Tuning a nanobody against a DUF1638 protein

The target is a DUF1638 domain-containing protein from Sporomusa, and the sequence here may be just one domain of it. The binder is a 121-residue nanobody. Every structure and binding effect below comes from computation, and none has been measured in a lab.

Target: MKVCFLGCGIFQLELDKVIAEFEQEQLFDCEFSTVYLPLRVHVDLKKLQEKLIEALTAVQADKVILLFGEKCHPLFYEFLQGYELVRLQGANCWEIFLGELLPDGQARNPKTFYMTSSWLVRWREFFDPGWGVDDVAMRQAFAFYDTIVLVDTGVCDITDEAVLEFFEYAQVPIEIEAGDLTLFKNNMMAAVREALGAN

Starting nanobody: DVQLQESGGGSVQAGGSLTLSCTASGLDLGRYNTGWYRQAPGKERELIATINPRGDTIYKDSVQGRFIITRDNTGDNTKSTVTLQMNRLKPEDTAVYYCNTVNLRYAFSTWGQGTRVTVSS

Co-folded model of the target and the binder:
């Protein structure tokens, strides 16, 4: 049985590591593949719908796990109707990594913008020229937030230079927190079990 | 559908005024940064005014004092209207005007189709 993870490339470093662990530990009796869409496709709603449908039509797998948060496109429910897909738990990309709630069960602050180390390494792919939006407008969007929390998932280097460059772009204070892949791996394992199980 | 619709474009003599409107369906009030851009013939699209969810505004120097961006949150908060009041128009303001929204939480943006403004000398 072939199980394909298909969606946003922001997950690539973390997911490649998790898939390697699944294979090394022989946790699942299936063959894994991945199809990553460019990050710049994610942020343009028309392009995302077009490219995702193209990828879903071309994919050669028995089961497909969709690598997008539930609300990353407001019309996912409509245009994905008719595709047999396994969905991840989380409304957006950072919830898929970190969970909706804080570890102690409290709600996250709505004025906090979360990102992972992968986001920091690849932020220019999202914002320049990915969004097609002027830097002043982007800073105005970031100005809604009081704090950016950068969660170090351990899969890539976080350098002071990269943090400073992003701070100069966003103009919001950045706090770095240690994290891990436990919630993300558990989310991926649940999705694989669903893909392999009876529906 | 998430759709942005611009309206209010047209032709006006130099010194005149126009009001552009941007409406959206399927978007939550207060979660979007909205900007007005314009593209003159042969030029790149440029940001001229923006308003964030807090109501803060920024203007390009060439329109500051003449253009006013506002958001109407009266009544049903799910049907926000963003307007651009354009006063003392100049022939250099002739362009197609676009509105854009940005949602950082879900990492997307969307554009309207544009409305044409022509300012005769």
């Amino acid at each position: 049985m072939k199980v394909c993870f298909l969606g946003c490339g922001i997950f690539q470093l973390e997911l490649d590591k998790v898939i390697a662990e699944f294979e090394q530990e022989q946790l699942f009796d299936c063959e894994f593949s991945t199809v990553y869409l460019p990050l710049r496709v994610h942020v343009d709603l028309k392009k995302l719908q077009e490219k995702l449908i193209e990828a879903l039509t071309a994919v050669q797998a028995d089961k497909v796990i969709l690598l997008f948060g539930e609300k990353c496109h407001p019309l996912f429910y409509e245009f994905l109707q008719g595709y047999e897909l396994v969905r991840l738990q989380g409304a957006n990309c950072w919830e898929i990594f970190l969970g909706e709630l804080l570890p102690d069960g409290q709600a996250r602050n709505p004025k906090t913008f979360y990102m992972t180390s992968s986001w920091l390494v690849r932020w220019r792919e999202f914002f320049d020229p990915g969004w097609g939006v002027d830097d002043v407008a982007m800073r105005q969007a970031f100005a809604f937030y009081d704090t950016i929390v950068l969660v170090d998932t351990g899969v890539c280097d976080i350098t002071d230079e990269a943090v400073l460059e992003f701070f100069e772009y966003a103009q919001v204070p950045i706090e770095i927190e240690a994290g891990d892949l436990t919630l993300f791996k558990n989310n991926m394992m649940a999705a694989v079990r669903e893909a392999l199980g009876a529906n | 559908d998430v759709q942005l619709q611009e309206s209010g474009g047209g032709s006006v003599q130099a010194g005149g005024s126009l009001t552009l409107s941007c409406t959206a369906s399927g978007l939550d009030l207060g979660r979007y940064n909205t900007g007005w851009y314009r593209q003159a013939p042969g030029k790149e699209r440029e940001l001229i005014a923006t308003i964030n969810p807090r109501g803060d505004t920024i203007y390009k120097d060439s329109v500051q004092g003449r253009f006013i961006i506002t958001r109407d949150n009266t009544g049903d908060n799910t049907k926000s209207t963003v307007t651009l009041q354009m006063n003392r128009l100049k022939p250099e303001d002739t362009a197609v005007y676009y509105c854009n929204t940005v949602n950082l939480r879900y990492a997307f943006s969307t554009w309207g189709q544009g409305t044409r403004v022509t300012v005769s000398s």

The site is made largely of helices and loops. On one side, the nanobody's CDR1, CDR2 and nearby framework meet the target stretch from D134 to D146. On the other, CDR3 reaches across to target H42, V43, L45, K71, P74 and N92. Numbering runs sequentially along each chain, with no antibody scheme. Each step makes one mutation in the running best, which begins as the starting nanobody.

Step 1 is V102N in CDR3, where the valine rests against target W131, V133, M138 and A141. Does the mutation improve binding?

Prediction: No, binding declines. The asparagine only grazes V133 and A141, and the binder's N33 loses its hydrogen bond to the target's A137 backbone. A polar amide is probably a poor match for this greasy patch.

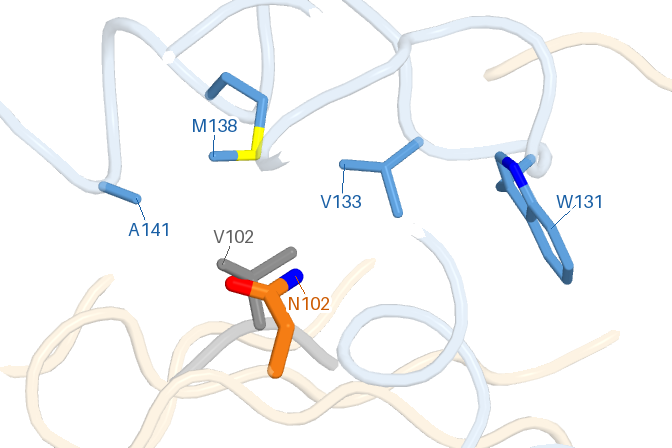
V102N beside target W131, V133, M138 and A141, with the old side chain in gray, the new one in orange and the target in blue. In every panel, a dashed line is a polar contact in that particular model; the text follows the consensus of the predictions, so the two can differ.

Step 2 is N103L, at a CDR3 asparagine that just brushes target W131. Would this make a poorer binder?

Prediction: Yes, a poorer one. Leucine makes no more contact, and the binder's R105 loses a backbone hydrogen bond to target N92. The asparagine may help shape the loop, though its own contacts don't explain the result.

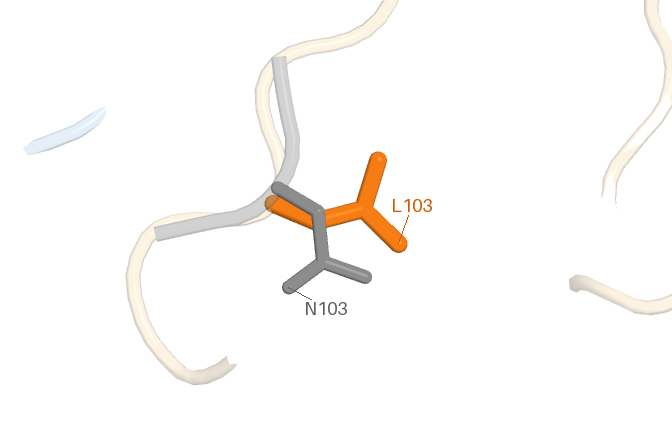
N103L, with no target residue close enough to be drawn.

Step 3 is T50D in CDR2, where the threonine lies against target Q140. What is it likely to do to binding?

Prediction: Likely enhance it. The aspartate keeps that contact, reaches target A137 and hydrogen bonds to Q140. A carboxylate is a good acceptor for a glutamine amide, which plausibly accounts for the gain. T50D joins the running best.

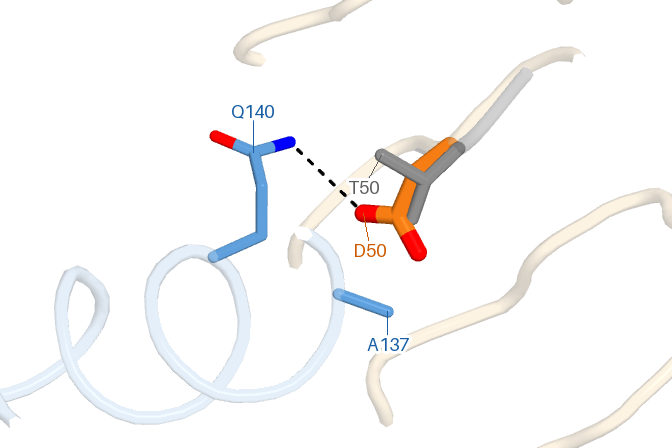
T50D with target A137 and Q140.

Step 4 is I51L, at a CDR2 isoleucine that hardly meets target Q140. Is it an upgrade or a downgrade?

Prediction: Neither; a sideways move. Leucine is just as peripheral, so the target probably sees little difference. The running best keeps I51.

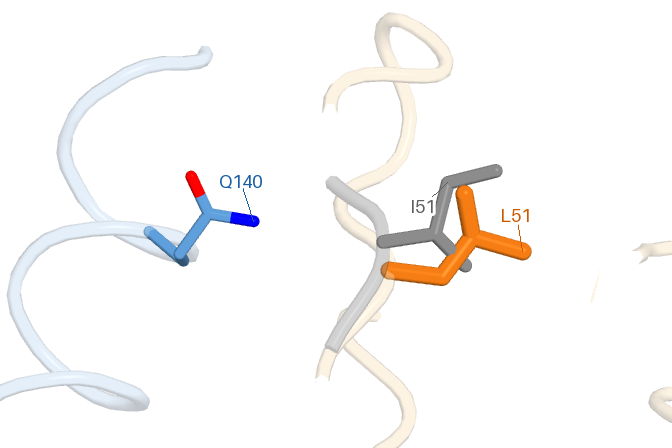
I51L near target Q140.

Step 5 is Y106L in CDR3. The tyrosine sits against target K71, A91 and N92. Does the variant lose or gain affinity?

Prediction: It loses affinity. Leucine retains only a light touch on K71, and the backbone bond from binder R105 to target N92 goes. The shorter side chain apparently cannot span what the ring covers.

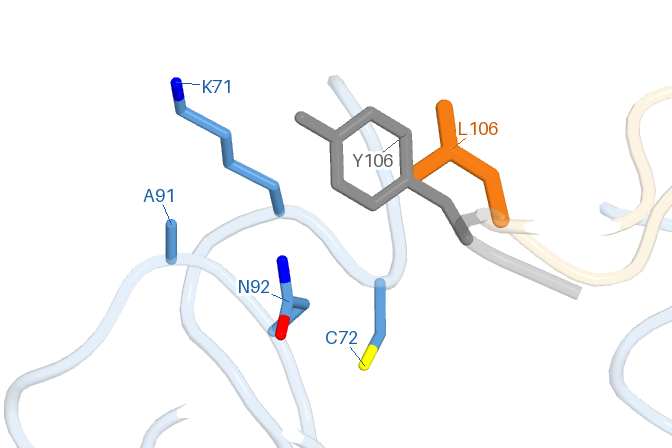
Y106L with target K71, C72, A91 and N92.

Step 6 is N52F in CDR2. The asparagine nestles against target Q140 and hydrogen bonds to its backbone. Does the variant hold on as well as before?

Prediction: No, it holds on far less well. The complex can no longer be modelled reliably, so there are no new contacts to read. Phenylalanine cannot make the side-chain hydrogen bond and may be too bulky.

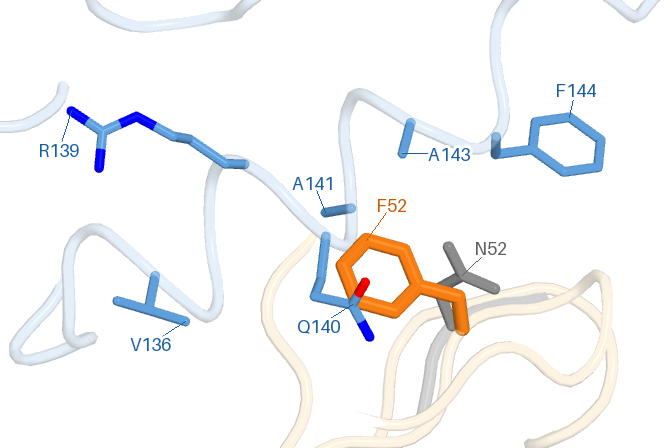
N52F laid onto the earlier design's pose, near target V136, R139, Q140, A141, A143 and F144.

Step 7 is F108Y in CDR3, where the ring lies against target V43, L45 and P74. Compared with the running best, does binding improve?

Prediction: Yes, it improves. Tyrosine keeps those contacts and adds target C72. Over in CDR2, the binder's D50 and N52 pick up hydrogen bonds to Q140, and N52 meets target A143. The likely benefit is a little more reach with the ring preserved, though the CDR2 shifts may contribute. F108Y is carried forward alongside T50D.

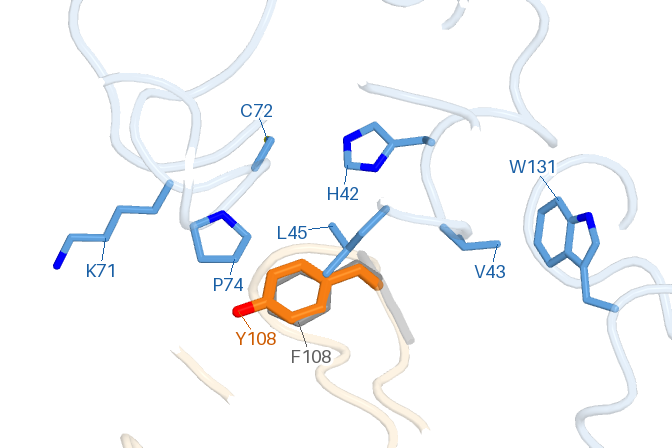
F108Y with target V43, L45, C72 and P74 among its neighbours.

Step 8 is Y106I, again replacing the tyrosine that covers target K71, A91 and N92. Would the binder be poorer for it?

Prediction: Yes, much poorer. Isoleucine trades those partners for target C72, and binder R105 again loses its bond to N92. As with leucine, an aliphatic side chain seems unable to stand in for the long, flat ring.

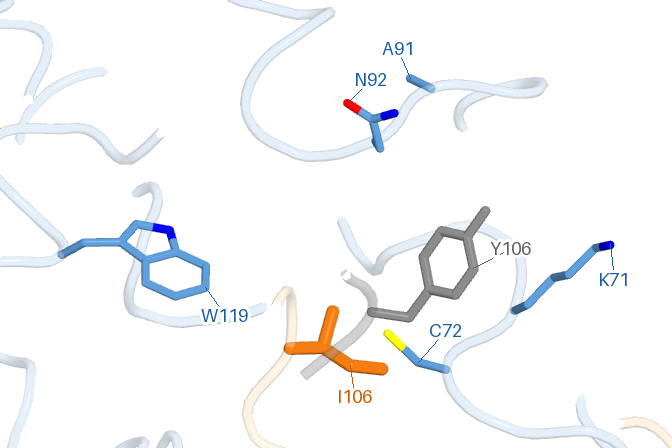
Y106I with target K71, C72, A91, N92 and W119.

Step 9 is N52T. The asparagine now hydrogen bonds to target Q140 and also touches A143. What is the likely effect on binding?

Prediction: It likely diminishes. Threonine still touches Q140 but loses the hydrogen bond and A143. Nearby, binder P53 leaves target F144, and binder R54 loses its salt bridge to target D146. The asparagine may position this whole stretch of CDR2.

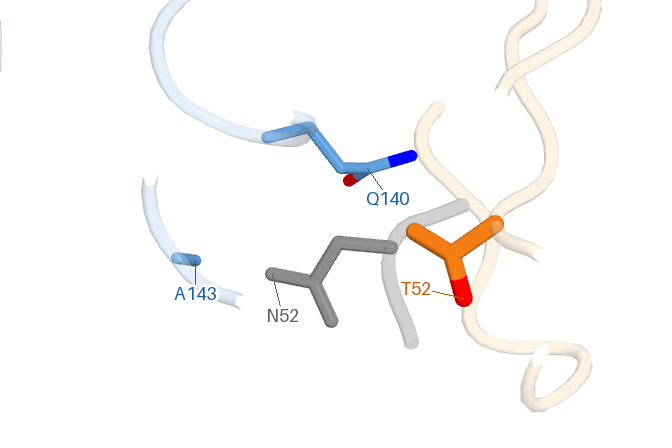
N52T with target Q140 and A143.

Step 10 is S109I in CDR3, where the serine's backbone hydrogen bonds to that of target V43. Upgrade or downgrade?

Prediction: Neither. The backbone bond survives and isoleucine gains contact with target W131 and V133, while binder R105 loses its salt bridge to target E95. These changes may offset each other. S109 stays.

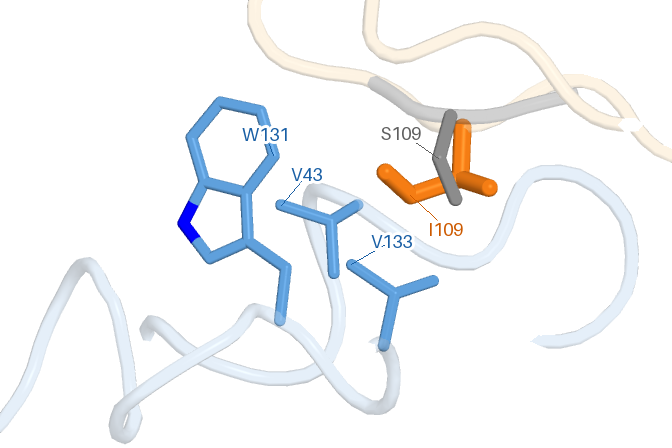
S109I with target V43, W131 and V133.

Step 11 is Y108R. The tyrosine contacts target V43, L45, C72 and P74. Is affinity gained or lost?

Prediction: A great deal is lost. Arginine hydrogen bonds to the backbone of target K71 and C72, but of the old packing it keeps only L45. Binder A107 also loses its backbone bond to target H42. The new bonds probably cannot pay for putting a charge on a largely nonpolar surface.

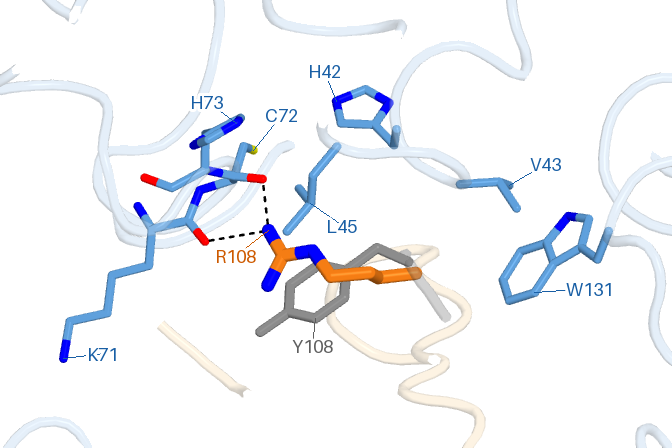
Y108R with target H42, V43, L45, K71 and C72 among its neighbours.

Step 12 is N52D, at the asparagine that bonds to target Q140 and touches A143. Does the nanobody still hold on as well?

Prediction: No, far less well. Aspartate stays against Q140 but forms no hydrogen bond, and binder D50 loses its backbone bond to Q140. Aspartate has asparagine's shape without its hydrogen bond donor, which points to the amide as the feature that matters. A second negative charge near D50 may also hurt.

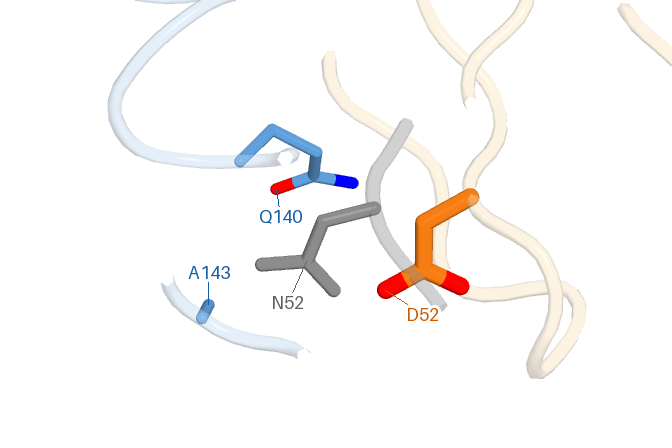
N52D with target Q140 and A143.

Step 13 is N33Y in CDR1. The asparagine hydrogen bonds to the target's A137 backbone and touches Q140 and A141. Does this version bind better?

Prediction: No, binding declines sharply. Tyrosine touches all of these residues but loses the hydrogen bond, and the binder's framework residues Y37 and L47 lose their hydrogen bond and packing, respectively, with target D134. The large ring may wedge the surfaces apart.

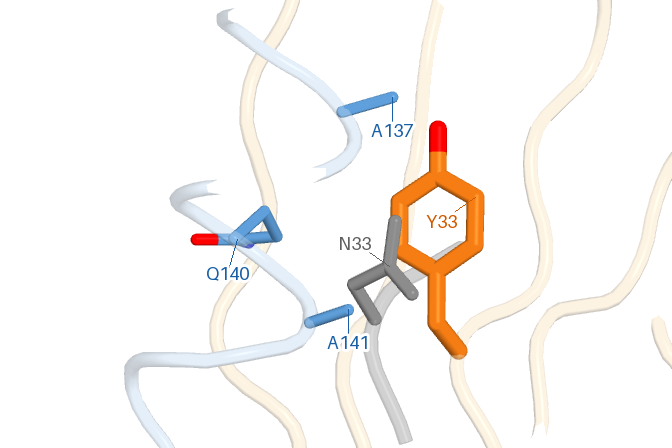
N33Y with target A137, Q140 and A141.

Step 14 is I58F in CDR2, where the isoleucine leans on target V136 and Q140. Would it make the binder poorer?

Prediction: No, about as good as before. Phenylalanine keeps V136 and lets go of Q140, while the neighbouring hydrogen bonds reshuffle. Either hydrophobic shape seems to fit here. The running best retains I58.

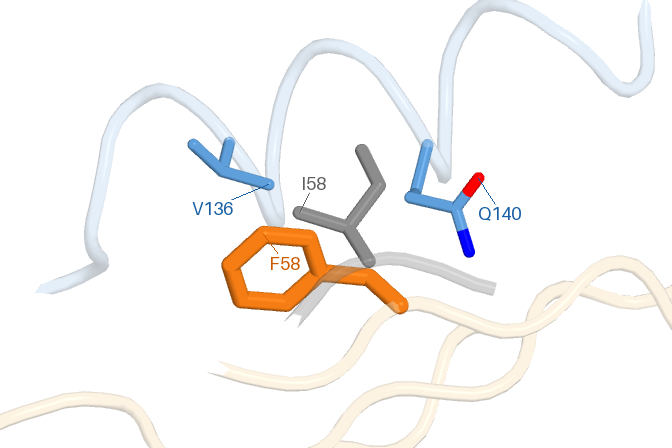
I58F with target V136 and Q140.

Step 15 is Y108K, replacing the ring that meets target V43, L45, C72 and P74. What is it likely to do to binding?

Prediction: Likely diminish it greatly. No dependable bound arrangement emerges. Together with arginine, this suggests that a flexible, positive side chain is a poor substitute for the ring.

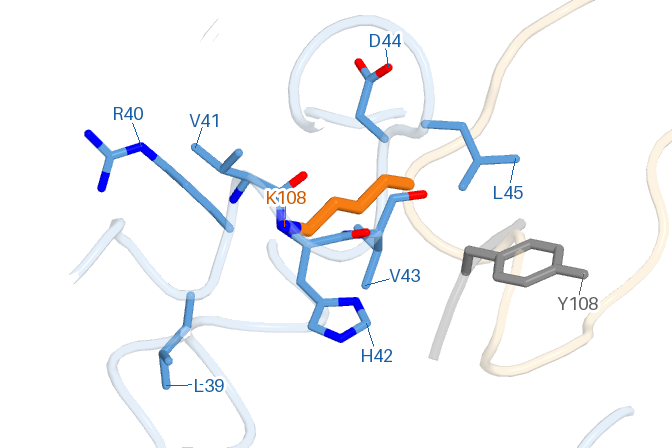
Y108K laid onto the earlier design's pose, near target residues L39 through L45.

Step 16 is A107I in CDR3. The alanine's contribution is a backbone hydrogen bond to target H42. Is the variant an upgrade or a downgrade?

Prediction: An upgrade. Isoleucine keeps the bond and fits against target H42, F113, W119, F126 and F127. It appears to fill an aromatic pocket that alanine is too small to use. A107I joins T50D and F108Y in the running best.

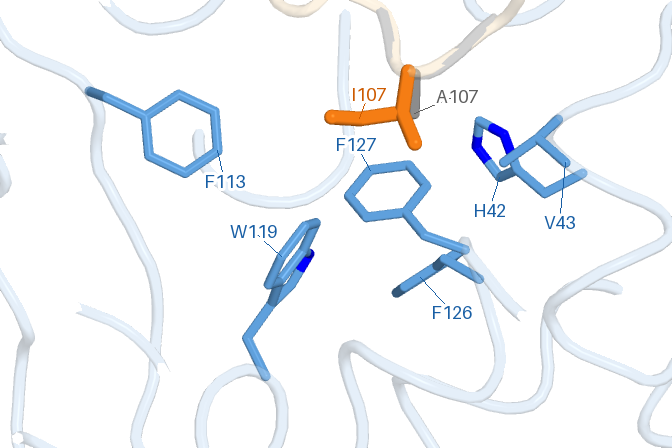
A107I with target H42, V43, F113, W119, F126 and F127.

Step 17 is Y106D, at the tyrosine lying along target K71, A91 and N92. Does affinity rise or fall?

Prediction: It falls. Aspartate touches K71 and hydrogen bonds to N92, but A91 is left behind, and binder I107 loses target F127. Like leucine and isoleucine, it probably covers too little of this surface, even with a new hydrogen bond.

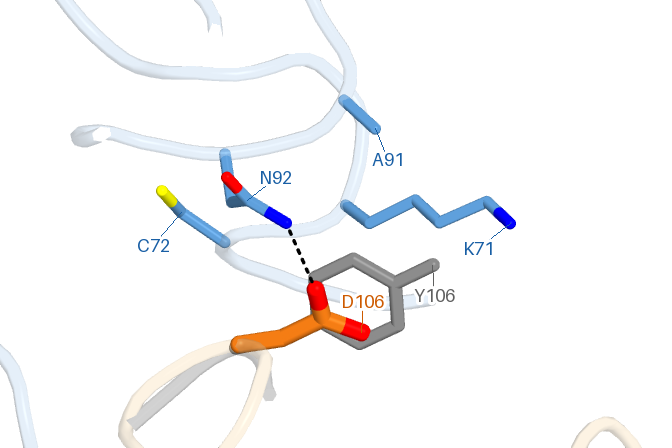
Y106D with target K71, C72, A91 and N92.

Step 18 is L104I in CDR3, where the leucine contacts target A141, F142 and Y145. Does the variant hold on as well as before?

Prediction: No, it holds on less well. Isoleucine gives up A141 and gains target F113 and F127, while binder I107 loses F113. The salt bridge between binder R105 and target E95 reappears. The contacts don't clearly explain the decline, though the two isoleucines may compete for space.

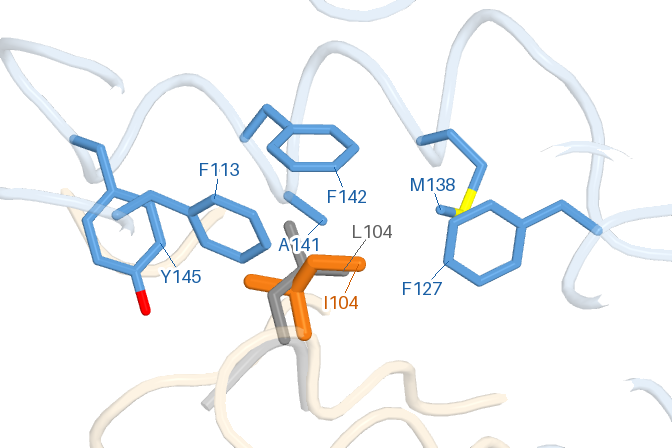
L104I with target F113, F127, M138, A141, F142 and Y145.

The best design overall carries T50D, F108Y and A107I. It is predicted to bind far better than the start, and its interface is modelled with confidence.

Final nanobody: DVQLQESGGGSVQAGGSLTLSCTASGLDLGRYNTGWYRQAPGKERELIADINPRGDTIYKDSVQGRFIITRDNTGDNTKSTVTLQMNRLKPEDTAVYYCNTVNLRYIYSTWGQGTRVTVSS

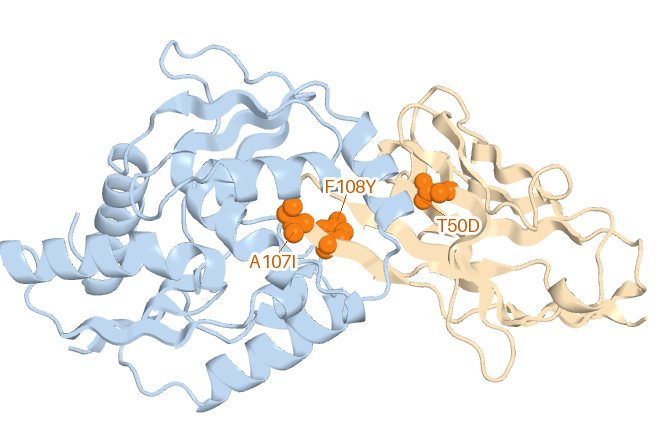
The whole final complex, with the target in pale blue, the binder in pale orange and the side chains that differ from the start as orange spheres.

So what does this target want from a binder? In CDR3, the predictions favor hydrophobic side chains of the right shape: valine at 102 against target V133, M138 and A141, leucine at 104 against F142 and Y145, and isoleucine at 107 in the pocket lined by F113, W119, F126 and F127. They favor tyrosine on either side of that isoleucine, at 106 along target K71, A91 and N92, and at 108 against V43, L45 and P74.

Around target A137 and Q140, they favor small polar residues with the right hydrogen bonding groups: asparagine at binder positions 33 and 52, and aspartate at 50. Asparagine is also preferred to leucine at 103, despite little direct contact. Positions 51, 58 and 109 tolerate the swaps tried, with no predicted gain.

The predictions argue against bulky rings at 33 or 52, losing the amide at 52, a polar residue at 102, isoleucine at 104, smaller side chains at 106 and positive charge at 108.